# Side-chain swaps in a minibinder against an AraC effector-binding domain

The target was an AraC effector-binding domain-containing protein from Bacillales.

Target sequence: MGIQVIEREEIKVVGISWNGTYSELGTIPGLFAKMIDRLEEVSHQTKEPFLIAPFHDRETEVTYYVTKPVEKIDEIPEGMVGFTIPSKNYVFTVHKGSHEDIEKTYQKVYVWMEEYGYERDYSALSLEIFKEEYKLPSALGDLHYEIYVPVKAYKE

Starting binder: SSRLVPVGAAAVLLEALEEESKERLGEEPFEEFLEEWFEAVRDETNGRAVWRIFMRHARKLLERLR

A model of the two together, with the target as the first chain:
Amino acid sequence: MGIQVIEREEIKVVGISWNGTYSELGTIPGLFAKMIDRLEEVSHQTKEPFLIAPFHDRETEVTYYVTKPVEKIDEIPEGMVGFTIPSKNYVFTVHKGSHEDIEKTYQKVYVWMEEYGYERDYSALSLEIFKEEYKLPSALGDLHYEIYVPVKAYKE
Amino acid sequence: SSRLVPVGAAAVLLEALEEESKERLGEEPFEEFLEEWFEAVRDETNGRAVWRIFMRHARKLLERLR
């Protein structure tokens, strides 16, 4: 898969969140199933992408969202949040492969960033974007989604 | 260095494992997987290590679903 830098415009989203330490990953509720079951509650949905999962990963903990993009944020359903992801530059790639291989995909991105002089912007959200409905895999199936790592302005 | 924790992949796999393991193997194998993993990561703060331990235990359960 190719790696490139891309600018994305701001995106309004509505969805659900989870927050925990890395040792708490096994406590993640069925976020994707919960959000999919509640999609019809979200007003003003855009058709694409199917879902956007923004996240902040910190030294020992992470906040992970499963959201639907919207044209505007009106009434937010109970237990959901709505916010705007700012316009930003990202290092972009596509993952097609096993769940286990995702670490290799991210490692390739970070190696590429180091080689080309890009620094990750930890103050901005990373994105995982699921483009098509019902593309979430079975346990033995392949993952297919887009990865966006936010970057600082490059300076030599 | 970088914090390479694929939370999305973990979330998706965990959800699929729970559903498919319960359907095909009963509830106990998924519960054992979680207990073993939590024990293995109890004192671990490094996200990469946590993910790799997660995949090691998940792979055992995946083999039973093949």
């Amino acid at each position: 898969m190719g790696i490139q830098v891309i600018e994305r415009e701001e995106i309004k989203v509505v969805g659900i969140s989870w927050n925990g330490t890395y040792s708490e990953l096994g406590t993640i509720p069925g976020l994707f199933a919960k959000m999919i079951d509640r999609l019809e509650e979200v007003s003003h949905q855009t058709k694409e992408p199917f879902l956007i999962a923004p996240f902040h990963d910190r030294e020992t903990e992470v906040t992970y969202y499963v959201t639907k993009p919207v044209e505007k944020i009106d009434e937010i359903p109970e237990g959901m949040v709505g916010f705007t992801i700012p316009s930003k530059n990202y290092v972009f790639t596509v993952h097609k492969g096993s769940h286990e291989d995702i670490e290799k995909t991210y490692q390739k991105v970070y190696v590429w960033m180091e080689e080309y002089g890009y620094e990750r912007d930890y103050s901005a959200l990373s994105l995982e974007i699921f483009k098509e409905e019902y593309k979430l895999p079975s346990a033995l199936g392949d993952l297919h989604y887009e990865i966006y790592v936010p970057v600082k302005a490059y300076k030599e | 260095s970088s914090r390479l924790v694929p939370v999305g992949a973990a979330a998706v796999l965990l959800e699929a494992l729970e559903e498919e393991s319960k359907e095909r193997l009963g509830e106990e194998p998924f519960e054992e997987f979680l207990e073993e993993w939590f024990e293995a990561v109890r004192d671990e703060t490094n996200g990469r290590a946590v993910w790799r331990i997660f995949m090691r235990h998940a792979r055992k359960l995946l083999e039973r679903l093949r």

All structures and binding effects were predicted computationally; none was measured.

## The binder's N-terminal loop and helix faces

The first candidate made three swaps in the binder: Val5Asn, Val7Leu and Arg59Met. Val5, in the N-terminal loop, had rested on target Tyr22; Val7, in helix 1, on target Leu25, Val62 and Tyr64; and Arg59, in helix 3, had formed a salt bridge with target Glu100. The variant's affinity was estimated to be far lower than that of the running best, the starting design. No reliable pose emerged. Losing both a nonpolar contact and a charge pair may have contributed.

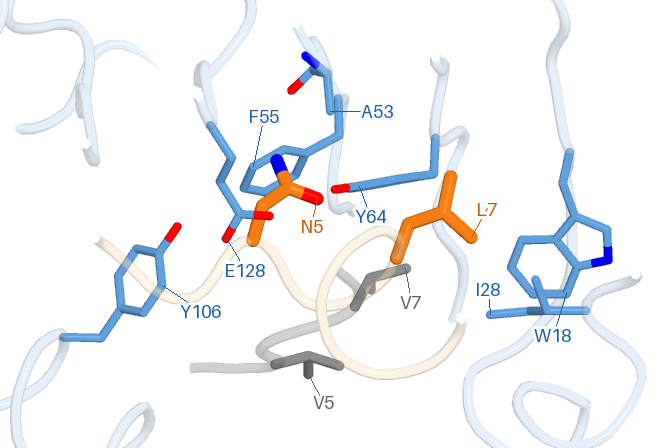
Val7Leu and Val5Asn overlaid on the earlier pose near target Phe55, Tyr64 and Tyr106, with old side chains gray, new ones orange and target residues blue. Here and below, any dashes link polar atoms that lie close in one sampled model; the description keeps to bonds found in a majority of the models.

Leu14Phe and Leu65Gln came next. Leu14, in helix 1, had lain against target Gly26, while Leu65, in helix 3, had grazed target Ala139 and Leu140. The predicted effect on affinity was strongly detrimental. The binder could not be placed with confidence, leaving the cause open, although a rigid ring may fit poorly against the backbone at Gly26.

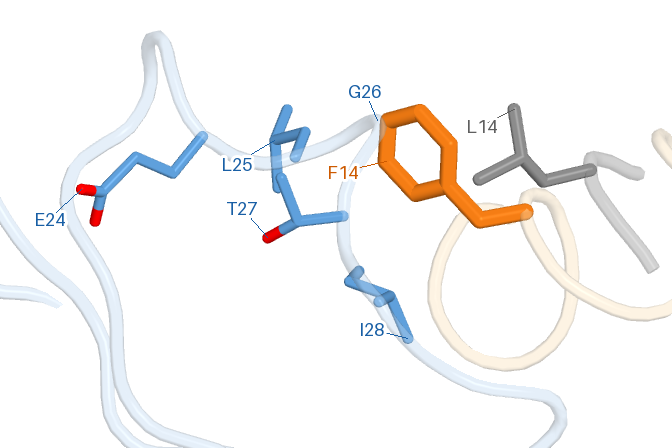
Leu14Phe overlaid on the earlier pose beside target Leu25, Gly26 and Thr27.

Ala9Phe and Arg66Trp introduced two aromatic rings. Ala9, in helix 1, had touched target Ile102, and the C-terminal Arg66 had touched target Leu140. This candidate was flagged as probably much looser than the running best. Its binding mode was uncertain; one possibility was that phenylalanine overfilled the space around position 9.

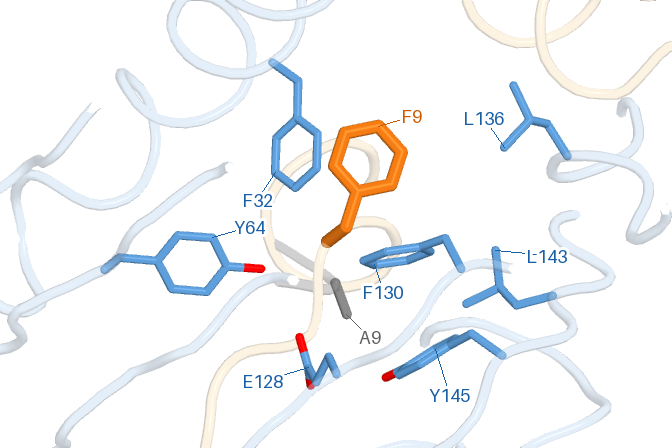
Ala9Phe among target Phe32, Phe130, Leu143 and Tyr145.

Another candidate combined Pro6Ala, Ala11Met, Trp37Leu and Val41Tyr. Pro6 had met target Ile102, and Ala11 target Ile28 and Phe32. In helix 2, Trp37 had covered target Leu25 and Gly26, and Val41 target Ser23. Affinity was estimated to fall far below that of the running best, and no dependable pose was found. Removing proline's rigidity and tryptophan's broad surface could both have been costly, but no swap was tested alone.

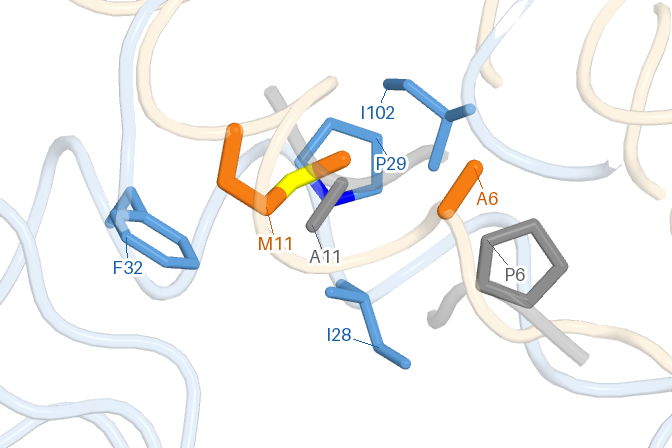
Ala11Met and Pro6Ala near target Ile28, Phe32 and Ile102.

## Charge pairs and the rim of the interface

Leu4Val, Leu14Tyr, Arg48Lys and Arg59Lys were tried together. Leu4 had nestled against target Tyr106, Gln107 and Tyr110, and Leu14 against target Gly26. The helix 3 residues Arg48 and Arg59 had paired with target Glu103 and Glu100, respectively. The expected effect on affinity was detrimental. Val4 lost Gln107, though its backbone gained a hydrogen bond to target Asp57, and Tyr14 only brushed Gly26. Neither lysine kept its salt bridge, suggesting that arginine's reach and broad guanidinium group mattered beyond charge alone.

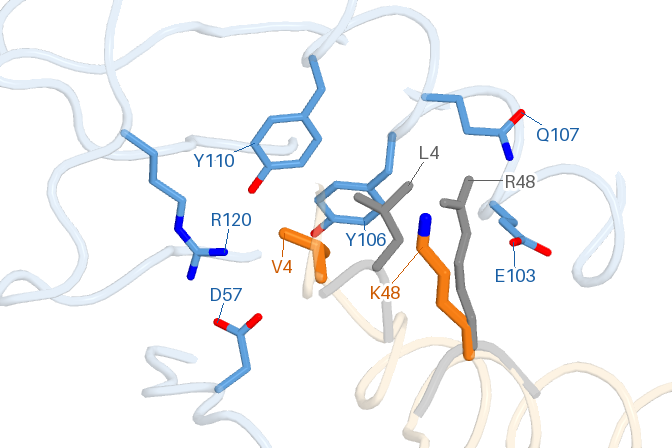
Leu4Val and Arg48Lys with target Asp57, Glu103, Tyr106 and Tyr110.

The next swaps were Glu20Gln, Val41Ile, Val50Thr and Leu65Tyr. Glu20, in helix 1, had touched target Ser138 and hydrogen-bonded to the backbone of target Ala139. Val41 had contacted target Ser23, Val50 in helix 3 target Tyr22 and Ser23, and Leu65 had skimmed target Ala139 and Leu140. The combination was flagged as probably far looser than the running best. No trustworthy complex was obtained, so these mostly conservative changes offered no contacts to explain the loss.

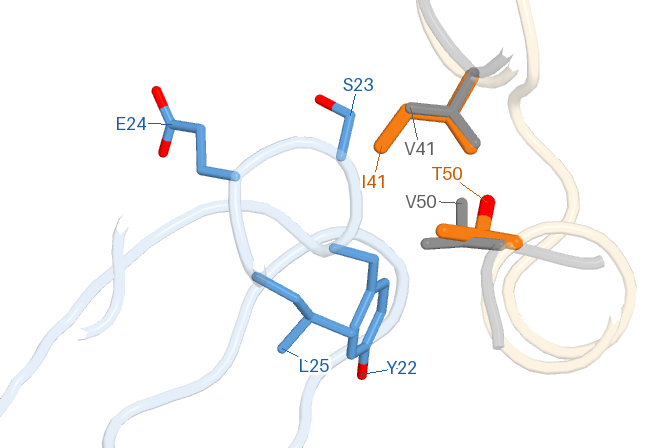
Val50Thr and Val41Ile overlaid on the earlier pose beside target Tyr22 and Ser23.

Glu44Asn and Gly47Asn altered the loop before helix 3 and the start of that helix. Glu44 had made only marginal contact with target Ser23, and Gly47 with target Tyr22. The variant's affinity was estimated to be lower than that of the running best. Asn47 settled on Tyr22, while Asn44 held no lasting contact. Despite some new packing elsewhere, the binder lost Arg48's salt bridge to target Glu103 and contacts from Ala11 and Val50. A side chain replacing glycine may have nudged helix 3.

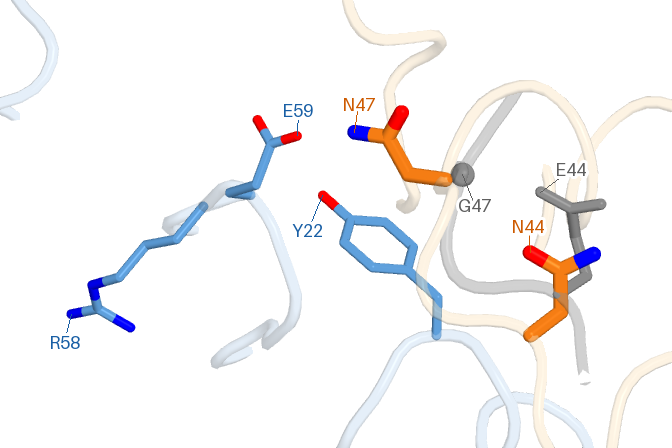
Gly47Asn and Glu44Asn near target Tyr22, Arg58 and Glu59.

Leu4Met and Leu65Asn replaced the leucine on target Tyr106, Gln107 and Tyr110 and the one at the edge of target Ala139 and Leu140. The modelled effect on affinity was strongly detrimental. Met4 kept both tyrosines but lost Gln107, and Asn65 had no persistent partner. These small contact changes did not explain so large a drop.

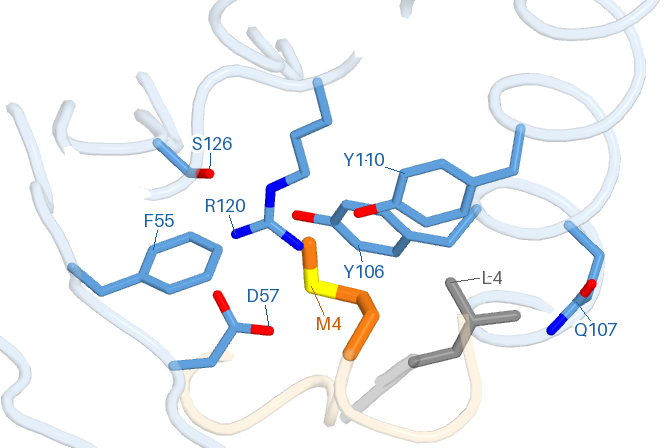
Leu4Met near target Tyr106, Gln107 and Tyr110.

## Helix 1 and the target's aromatic surface

In the following candidate, Pro6Lys, Val12Phe and Leu65Lys were combined. Pro6 had leaned on target Ile102, Val12 in helix 1 on target Phe32 and Pro137, and Leu65 lightly on target Ala139 and Leu140. It was flagged as probably much looser than the running best. The prediction did not settle on a pose. Charge beside nonpolar residues and crowding at position 12 were both plausible causes.

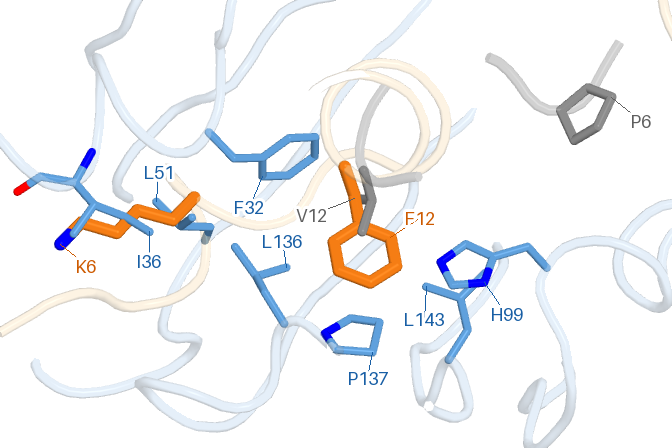
Val12Phe and Pro6Lys overlaid on the earlier pose near target Phe32, His99 and Pro137.

Gly8Arg, Leu13Tyr and Glu15Ser in helix 1 were joined by Arg48Val. Gly8 had lain close to target Phe32, Tyr64 and Glu128, and Leu13 against target His99 and Ala139. Glu15 had touched target Gly30 and bonded to the backbone of target Ala33, while Arg48 had paired with target Glu103. Affinity was estimated to be far below that of the running best, with no credible placement. Valine could not form the salt bridge, and arginine probably needed more room than position 8 offered.

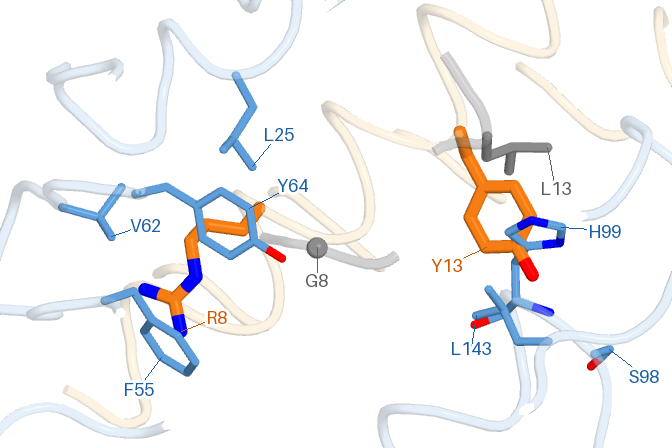
Leu13Tyr and Gly8Arg overlaid on the earlier pose near target Phe55, Tyr64 and His99.

Ala9Ile, Leu13Ile and Met55Ile added three isoleucines. Ala9 had contacted target Ile102, Leu13 target His99 and Ala139, and Met55, in helix 3, target Glu100. The predicted effect on affinity was detrimental. Ile9 additionally reached target Phe130, Leu143 and Tyr145, and its backbone bonded to target Glu128. Ile13 traded Ala139 for Leu143, and Ile55 added His99. However, binder Ala16 left target Ser138 and Ala139, and binder Val7 exchanged target Leu25 for Phe55. The branched side chains may have shifted helix 1, offsetting their extra contacts.

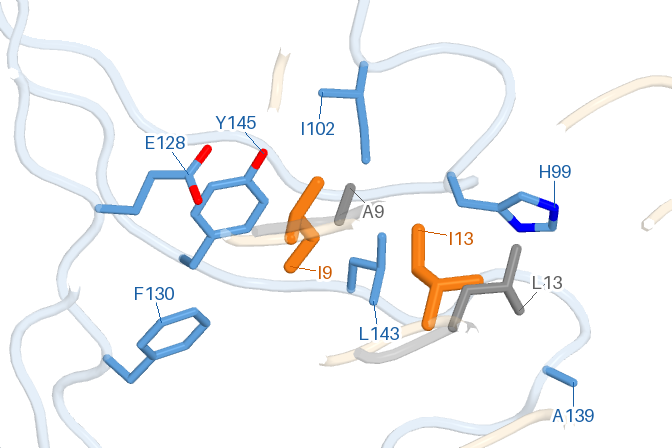
Ala9Ile and Leu13Ile among target His99, Ile102, Phe130, Leu143 and Tyr145.

## The N-terminal loop, helix 1 and the target loop around Ala139

Arg3Pro and Glu19Arg were then examined. Arg3, in the N-terminal loop, had lain against target Arg58 and Tyr122, whereas Glu19, in helix 1, had no stable partner. The pair was flagged as probably tighter than the running best, and both swaps were carried forward. Pro3 only grazed target Asp57 and Arg19 target Pro137, while binder Leu17 and Val50 each lost a contact. The contacts therefore did not explain the gain. Proline may have stiffened the loop or relieved repulsion from Arg58.

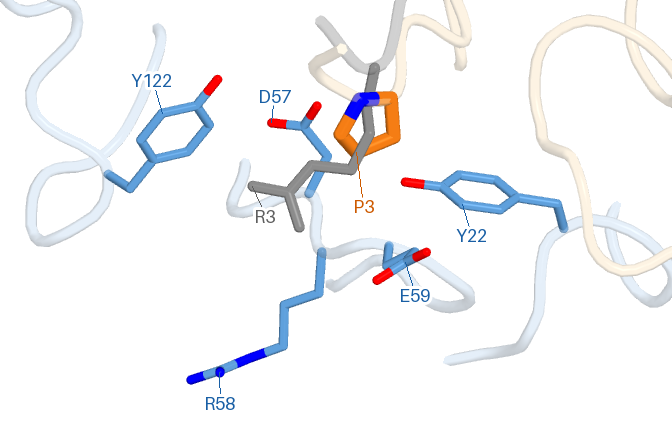
Arg3Pro near target Asp57, Arg58 and Tyr122.

Val5Ala, Glu15Arg, Leu17Ile and Arg42Asn were applied to that design. Val5 had rested on target Tyr22, and Glu15 had hydrogen-bonded to the backbone of target Leu31, Phe32 and Ala33. Leu17 and the loop residue Arg42 had only brushed target Ala139 and Ser23, respectively. The variant's affinity was estimated to be much lower than that of the running best, and its pose was unresolved. Glu15 had probably accepted bonds from backbone NH groups at the start of a target helix, a role arginine could not fill.

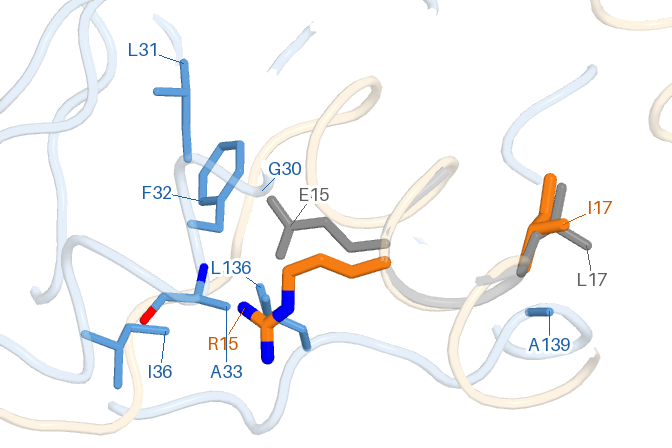
Glu15Arg and Leu17Ile overlaid on the earlier pose near target Leu31, Phe32, Ala33 and Ala139.

Val7Ile, Ala11Leu, Leu14Gln and Thr45Pro followed. Val7 had touched target Leu25, Val62 and Tyr64; Ala11 target Ile28 and Phe32; and Leu14 target Gly26. The loop residue Thr45 had skirted target Tyr22, Glu59 and Thr60. The expected effect on affinity was beneficial, and all four entered the running best. Ile7 exchanged Leu25 for target Phe55, Leu11 lay on Phe32 and Tyr64, and Gln14 hydrogen-bonded to the Gly26 backbone. Pro45 remained peripheral. Fuller aliphatic packing on aromatic rings and a polar partner for the backbone plausibly outweighed contacts lost by binder Leu4, Trp51 and Met55.

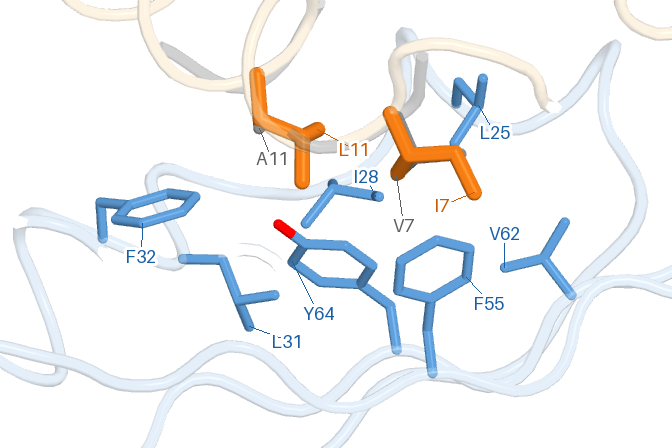
Val7Ile and Ala11Leu against target Phe32, Phe55, Val62 and Tyr64.

Val12Leu, Gln14Met and Glu20Asp all lay in helix 1. Val12 had contacted target Phe32, Phe130 and Pro137; Gln14 had bonded to target Gly26; and Glu20 had touched target Ser138 and bonded to target Ala139. This set was flagged as probably looser than the running best. Leu12 lost Pro137, Met14 touched Gly26 without a hydrogen bond, and the shorter Asp20 kept its bond but lost Ser138. Any of these losses could have contributed.

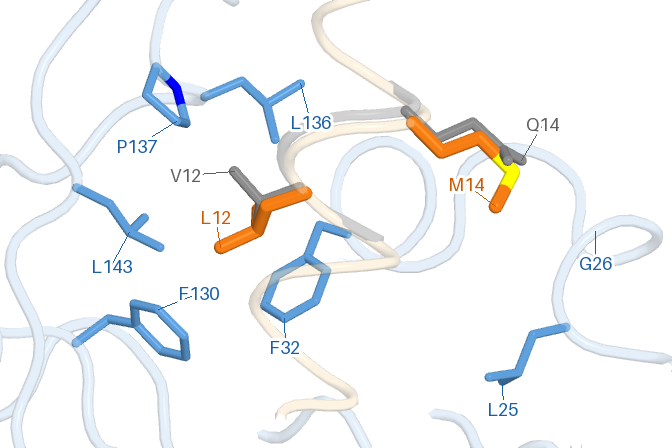
Val12Leu and Gln14Met near target Gly26, Phe32, Phe130 and Pro137.

Ser2Pro, Ala9Pro and Leu62Arg formed another candidate. The Ser2 backbone had bonded to target Tyr122, and Ala9 now only skimmed target His99, Ile102, Leu143 and Tyr145. Leu62, in helix 3, had rested on target Ala139 and Leu140. Affinity was estimated to be higher than that of the running best, and all three swaps were kept. Pro2 lay on Tyr122 with its backbone bonded to target Arg120, and Pro9 fitted against Ile102, Leu143 and Tyr145. Arg62 formed a salt bridge with target Glu100 and bonded to the backbone of target Ala139, Leu140 and Gly141. This polar network and proline's compact fit were plausible, though inseparable, sources of the gain.

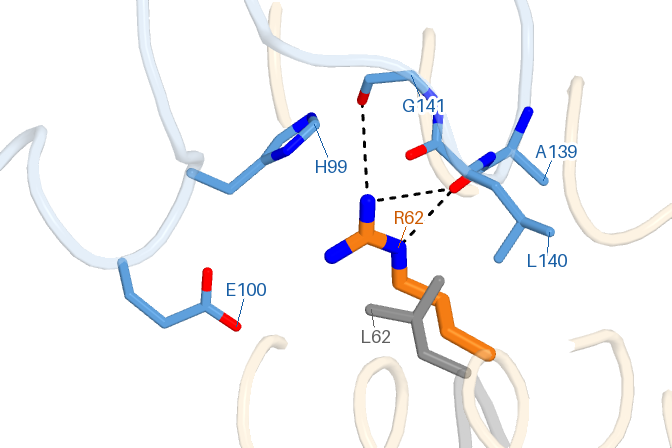
Leu62Arg with target Glu100, Ala139, Leu140 and Gly141.

## What the target wants from a binder

The best design overall carried Ser2Pro, Arg3Pro, Val7Ile, Ala9Pro, Ala11Leu, Leu14Gln, Glu19Arg, Thr45Pro and Leu62Arg. It was predicted to bind far better than the starting design, with a confidently modelled interface.

Best design: SPPLVPIGPALVLQEALERESKERLGEEPFEEFLEEWFEAVRDEPNGRAVWRIFMRHARKLRERLR

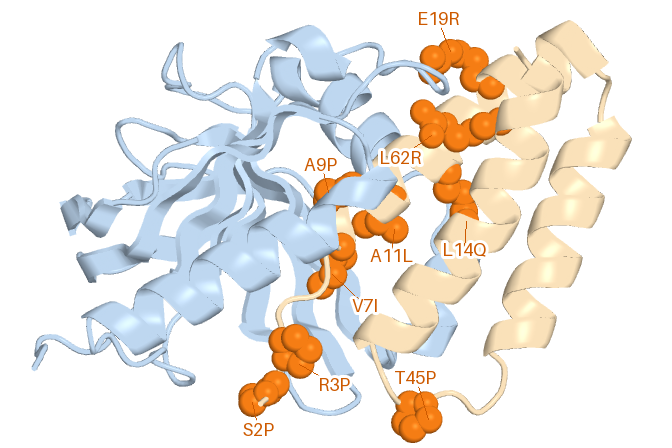
The final complex, with the target pale blue, the binder pale orange and side chains that differ from the start as orange spheres.

Because swaps always came in groups, the preferences at single positions remained inferences. The predictions favored a closely fitted nonpolar core: binder Leu4 and Pro6 on target Tyr106, Val5 on target Tyr22, Ile7 and Leu11 around target Tyr64, Pro9 against target Ile102 and Tyr145, and Val12 on target Phe32. They also favored leaving position 8 as glycine, whose backbone bonded to target Tyr64 and Glu128.

Around that core, they favored polar side chains matched to the target's backbone: binder Gln14 at Gly26, Glu15 at Leu31 to Ala33, Arg19 at Pro137, and Glu20 and Arg62 at Ala139. On helix 3, they favored arginines, with positions 48 and 52 facing target Glu103 and positions 59 and 62 facing target Glu100.

The changes to avoid, each seen only in candidates predicted to bind more weakly, were aromatic rings at binder positions 9, 12, 13 and 14, lysine or uncharged residues in place of the salt-bridging arginines, and replacement of Leu4, Val5, Pro6, Glu15, Glu20 or Leu65.